The target is a four helix bundle protein from the Patescibacteria group, or possibly one domain of it: MAQKFRFRNFKVYNDAIDFRSKIKELVRKYFPKEEQYILVDQIIRAVNSIILNIAEGSDRGTDKDFALFLNRAHTSLCEVVSCLDIALSDGYISQSIYDEYVIKSTNLSDQITAFRRKLLTSPQK

The starting design was an 81-residue minibinder: SPFLSPEELELLRRNRRLYFLFFSFIRFLRRIGLGFDFINSPDREELYREFRRHYPGERPSEETFEQIYQRFYNMMRRFMR

The site lies along the target's helices, where hydrophobic residues such as Cys78, Val81, Ile86 and Val102 sit among the acids Glu79, Asp85 and Asp90 and the polar or basic Asn71, Arg72 and His74. All structures and binding effects described here were predicted by computation rather than measured in a laboratory. Mutations were made in the binder, and each mutant was compared with the parent sequence, meaning the best design up to that point. The starting design could not be placed reliably on the target.

After Arg16→Asn, in helix 2, the predicted interface was about as stable as before. The mutation exchanged a long cationic side chain for a short neutral amide, but neither version settled into a dependable binding mode, so there were no contacts to compare. Arginine was retained.

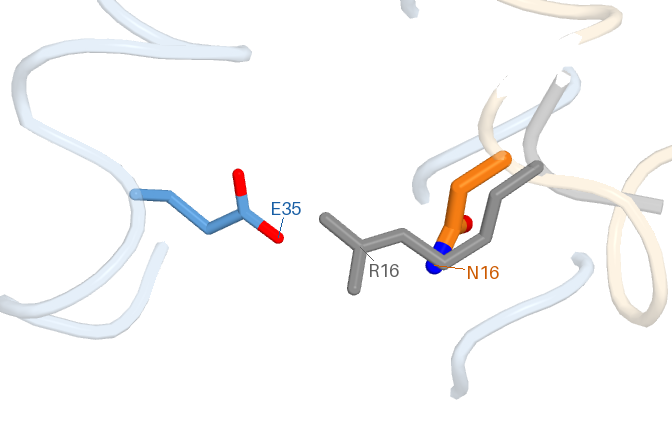
Arg16→Asn beside target Glu35, with the old side chain in gray, the new one in orange and the target in blue. In every panel, a dashed line is a polar contact in that particular model; a bond that most other predictions lack is treated as absent in the text.

Relative to the parent sequence, Phe36→Asn, in helix 3, made the modelled interaction weaker and was discarded. The binder's placement remained uncertain, so contacts could not explain the decline. Replacing a hydrophobic ring with a polar amide may have removed surface useful for packing.

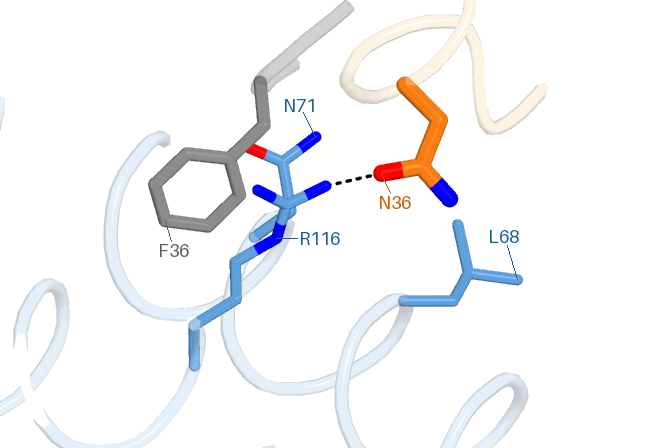
Phe36→Asn near target Leu68, Asn71 and Arg116, with the old binder laid onto the new pose.

The model suggested that Leu9→Asn, in helix 1, left recognition of the target essentially unchanged, and the parent sequence stood. With neither design reliably docked, this said little about what leucine might contribute to a formed interface.

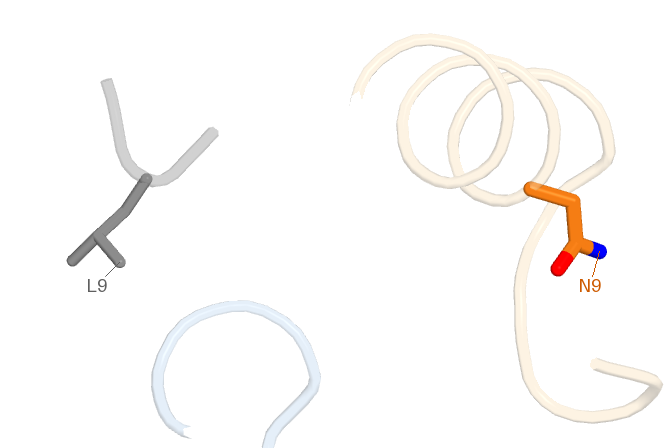
Leu9→Asn, with the old binder laid onto the new pose and no target residue close enough to be drawn.

The mutant carrying Phe36→Leu was predicted to outperform the parent sequence by a wide margin, and replaced it. The binder now took up a well-defined position, with Leu36 resting against target Asn71. Since asparagine had fared worse than phenylalanine, the position seemed to suit a side chain that stayed hydrophobic but was smaller and more adaptable than an aromatic ring.

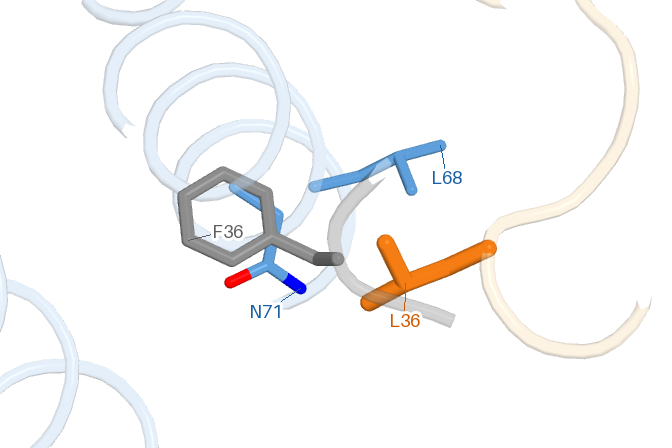
Phe36→Leu beside target Leu68 and Asn71, with the old binder laid onto the new pose.

The computed effect of Pro2→Ser and Leu4→Ile in the N-terminal loop, with Tyr19→Arg in helix 2, was much stronger binding, and all three were carried forward. Tyr19 had lain against target Ser82, Asp85 and Ile86, hydrogen bonding to Asp85; arginine kept the Ile86 contact and formed a salt bridge with target Asp90. Ser2 exchanged proline's contact with target Val102 for a hydrogen bond to Gln95. Ile4 still met target Asp85 and Tyr98, though the backbone hydrogen bond to Tyr98 was gone.

The binder also shifted, bringing its Phe3 onto target Val81 and its Phe22 onto target Ser82, while its Arg16 lost a salt bridge to target Glu35. Arginine's aliphatic stem and charged tip plausibly suited a hydrophobic patch bordered by acid, but no single mutation could be credited.

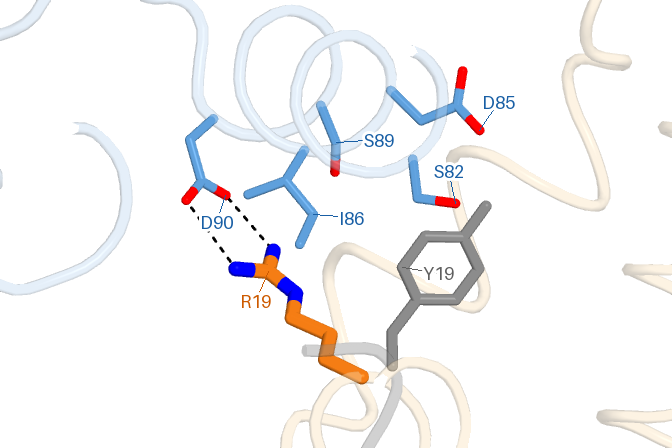
Tyr19→Arg among target Ser82, Asp85, Ile86, Ser89 and Asp90.

After Phe3→Val in the N-terminal loop, Met75→Phe in helix 5 and Arg81→Gln at the C-terminus, the modelled interface was far less stable, and the mutant was dropped. Valine still touched target Tyr98 and Val102 but no longer reached Val81. Phe75 kept methionine's contact with target Cys78 while trading Ser82 for Val81, and glutamine gave up the salt bridge from binder Arg81 to target Asp110. Lost packing and lost charge pairing may both have contributed.

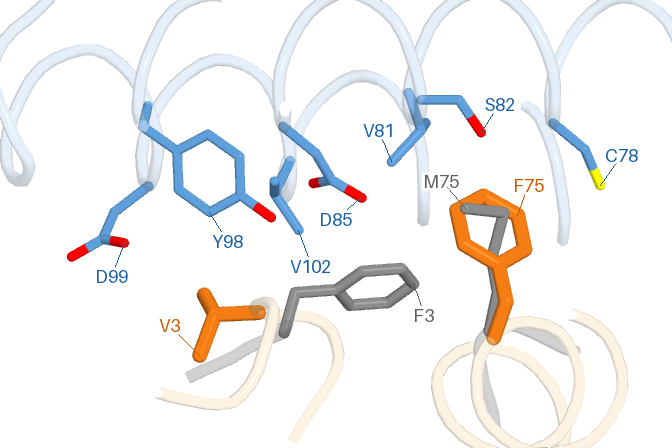
Met75→Phe and Phe3→Val with target Cys78, Val81, Ser82, Tyr98 and Val102.

Ile26→Lys in helix 2, with Arg71→Glu and Met75→Thr in helix 5, made the predicted interaction far weaker, and none was kept. The binder lost its defined placement. Previously Ile26 had leaned on target Glu79, Arg71 had paired with target Asp85, and Met75 had covered target Cys78 and Ser82. Glutamate may have been repelled by Asp85, and threonine may have been too short; any attraction between lysine and Glu79 did not compensate.

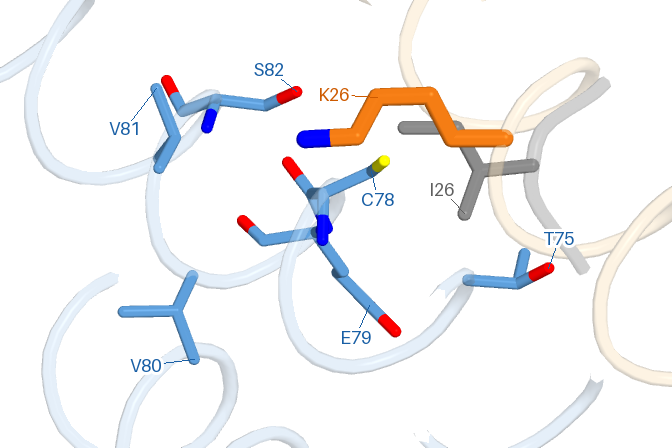
Ile26→Lys near target Thr75, Cys78, Glu79 and Ser82, with the mutant laid onto the earlier pose.

The model suggested that Phe3→Tyr, Ile26→Met and Arg81→Phe together hindered recognition, so the parent sequence remained. Tyr3 stayed on target Val102 but left Val81 and Tyr98 for Asp99, perhaps to accommodate its hydroxyl. Phe81 found no lasting partner to replace the salt bridge with target Asp110. Met26 spread beyond target Glu79 onto Cys78 and Ser82, showing that broader contact at one position can accompany a net loss.

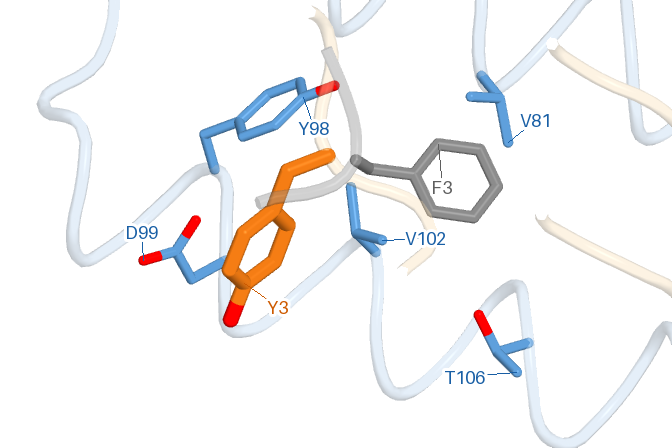
Phe3→Tyr among target Val81, Tyr98, Asp99, Val102 and Thr106.

Carrying Met75→Phe alone, the binder was predicted to underperform the parent sequence, and methionine stayed. The ring again met target Cys78 and Val81 in place of Cys78 and Ser82, and binder Phe22 also lost hold of target Ser82. A rigid ring may have disturbed packing that flexible methionine allowed. The penalty was smaller than when Phe3→Val and Arg81→Gln accompanied it, implying that one or both had added harm.

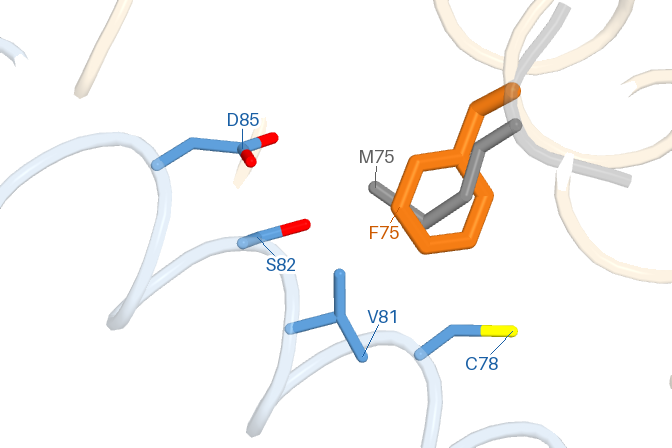
Met75→Phe beside target Cys78, Val81, Ser82 and Asp85.

The expected effect of Ile26→Glu and Arg27→Tyr in helix 2, with Leu34→Phe in the following loop, was much weaker binding. No dependable complex emerged, and the mutant was set aside. Ile26 had contacted target Glu79, Arg27 had grazed target Gln42, and the Leu34 backbone had hydrogen bonded to target Asn71. Placing an acid against Glu79 while removing a neighboring positive charge plausibly caused repulsion, although the added bulk at position 34 could also have mattered.

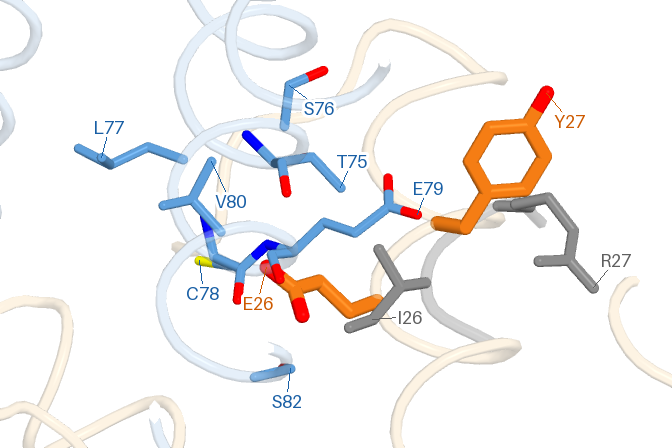
Arg27→Tyr and Ile26→Glu near target Thr75, Ser76, Glu79 and Ser82, with the mutant laid onto the earlier pose.

After Ile4→Leu, His54→Arg and Arg71→Ile, the predicted interface was more stable, and this mutant became the parent sequence. Where isoleucine had touched target Asp85 and Tyr98, the restored leucine lay against Ser82 and Asp85 and made a backbone hydrogen bond to the latter. The backbones of binder Ser1 and Phe3 gained hydrogen bonds to target Gln95 and Asp85, respectively.

Position 54, in helix 4, had no steady target contact before or after. Ile71 gave up arginine's salt bridge to target Asp85, and binder Arg19 lost its own to target Asp90. A better seated N-terminal loop may have outweighed these losses, though the mutations were not tested separately.

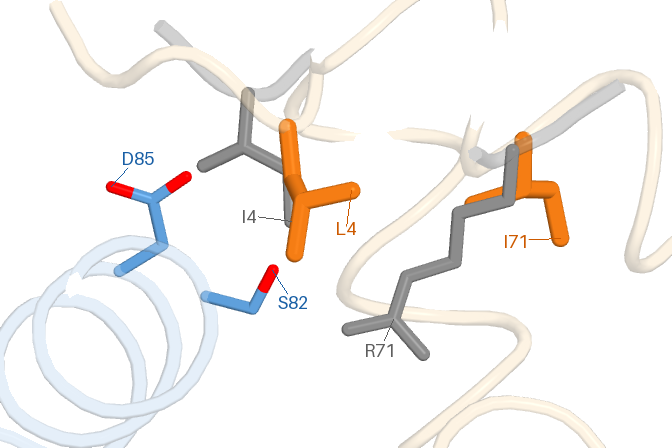
Ile4→Leu and Arg71→Ile near target Ser82 and Asp85, with the old binder laid onto the new pose.

Relative to this parent sequence, Leu9→Phe and Arg13→Met in helix 1, with Met76→Phe in helix 5, made the computed interaction far weaker and were rejected. The binder could no longer be placed with confidence. Leu9 had nestled against target Asp85, Ile86 and Ser89, while Met76 had only brushed target His74 and Cys78. Arg13 had supplied a hydrogen bond to target Ser89 and a salt bridge to Asp90, which methionine could not reproduce. Crowding at position 9 may have compounded that loss.

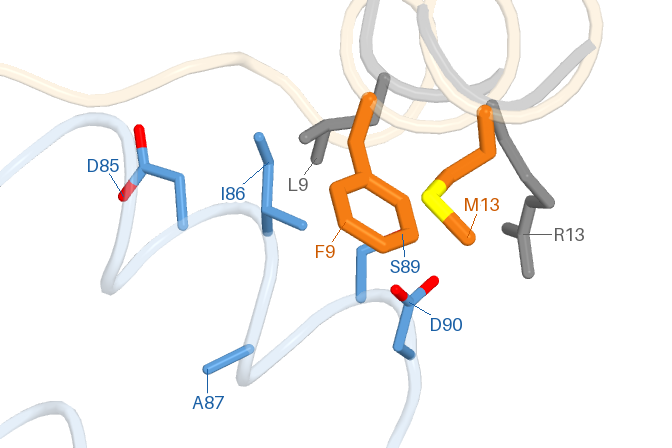
Leu9→Phe and Arg13→Met near target Asp85, Ile86, Ser89 and Asp90, with the mutant laid onto the earlier pose.

The model suggested that Ser1→Glu made no appreciable difference to recognition, and serine was kept. Both residues hydrogen bonded to target Gln95 through the backbone, which probably explains why a change in side-chain length and charge mattered so little.

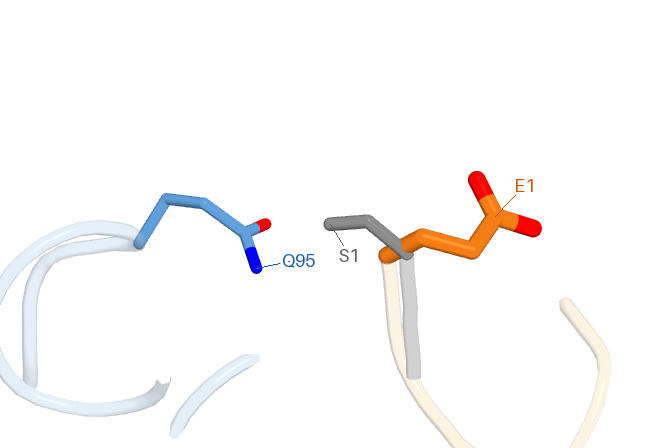
Ser1→Glu beside target Gln95.

The mutant carrying Leu36→Ala fell short of the parent sequence in predicted binding and was not adopted. Leucine had packed against target His74 and Thr113 while its backbone hydrogen bonded to Asn71; alanine merely skimmed Asn71 and His74. A new contact between binder Met76 and target Cys78 did not make up the difference. Together with phenylalanine and asparagine, this pointed to a preference for a medium-sized aliphatic side chain.

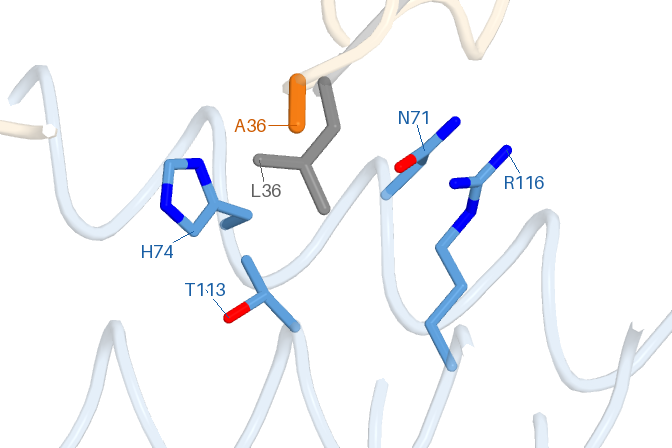
Leu36→Ala among target Asn71, His74, Thr113 and Arg116.

The predicted effect of Gly35→Leu, in the loop before helix 3, was much weaker binding, so glycine remained. It had made only glancing contact with target Asn71 and Thr75, yet replacing it left the binder without a reliable position. Glycine may have permitted a backbone turn, or a close approach to the target, that leucine could not.

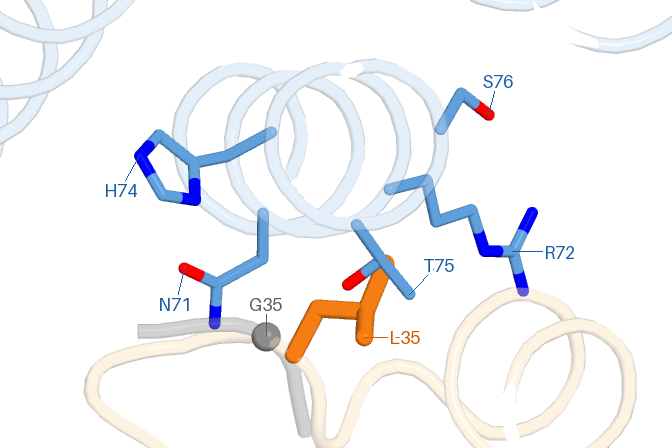
Gly35→Leu near target Asn71, Arg72, His74 and Thr75, with the mutant laid onto the earlier pose.

After Leu9→Tyr, the modelled interface was far less stable, and leucine was retained. Tyrosine kept contact with target Ile86 and Ser89 and added hydrogen bonds to Ser89 and Asp90, but left Asp85. Meanwhile binder Ser1, Ser2 and Leu4 lost their respective contacts with target Gln95, Asp85 and Ser82. The larger ring apparently unseated the N-terminal loop, a cost that neither its hydrogen bonds nor new packing elsewhere, on target His74 and Arg116, repaid.

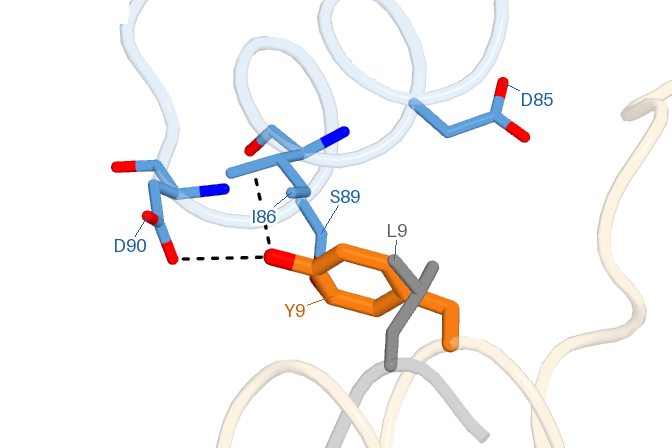
Leu9→Tyr among target Asp85, Ile86, Ser89 and Asp90.

Leu4→Asp, with Arg27→Lys and Arg30→Ser in helix 2, made the predicted interaction far weaker, and the parent sequence stood. Asp4 lost leucine's hold on target Ser82 and Asp85, plausibly through repulsion between the acids, and neighboring loop contacts went too. Lys27 kept its positive charge but not arginine's salt bridge to target Glu79. Arg30 had also paired with Glu79, hydrogen bonded to target Ser76 and Arg72, and lain along Arg72 and Thr75; serine retained only the Thr75 contact. The damage could not be apportioned among the three.

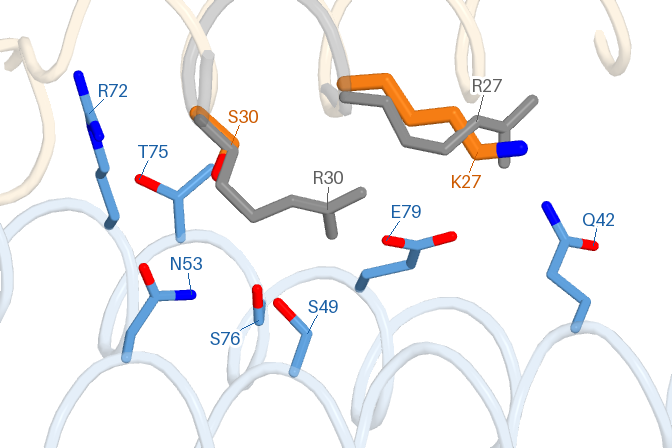
Arg30→Ser and Arg27→Lys with target Gln42, Arg72, Thr75, Ser76 and Glu79.

The best design overall, predicted to bind far better than the start, carried Pro2→Ser, Tyr19→Arg, Phe36→Leu, His54→Arg and Arg71→Ile, with position 4 restored to leucine: SSFLSPEELELLRRNRRLRFLFFSFIRFLRRIGLGLDFINSPDREELYREFRRRYPGERPSEETFEQIYQIFYNMMRRFMR

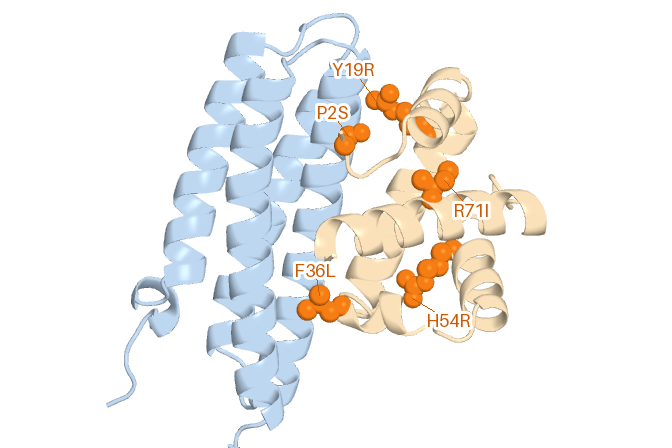
The final complex, with the target in pale blue, the binder in pale orange and side chains that differ from the start as orange spheres.

Against this target, the predictions favored closely fitted hydrophobic side chains. Single mutations gave the clearest evidence: binder Leu36 against target His74 and Thr113, binder Leu9 against target Asp85, Ile86 and Ser89, and flexible binder Met75 beside target Cys78. In the final model, the binder's phenylalanines at positions 3, 22, 23, 72 and 79 covered the target surface around Cys78, Val81, Ser82 and Val102, although only Phe3 was varied.

The predictions also favored arginines facing the target's acids, with binder Arg13 at Asp90 and binder Arg27 and Arg30 at Glu79, next to the binder's nonpolar Ile26; this evidence came from combined mutations. Backbone hydrogen bonds secured the binder's N-terminal loop, including Leu4, to target Asp85 and Gln95, and the turn around binder Gly35 to target Asn71. The changes to avoid, on these predictions, were aromatic rings at binder positions 9, 36 and 75, a small or polar residue at 36, bulk at 35 and, more tentatively, acids facing target Glu79 or Asp85.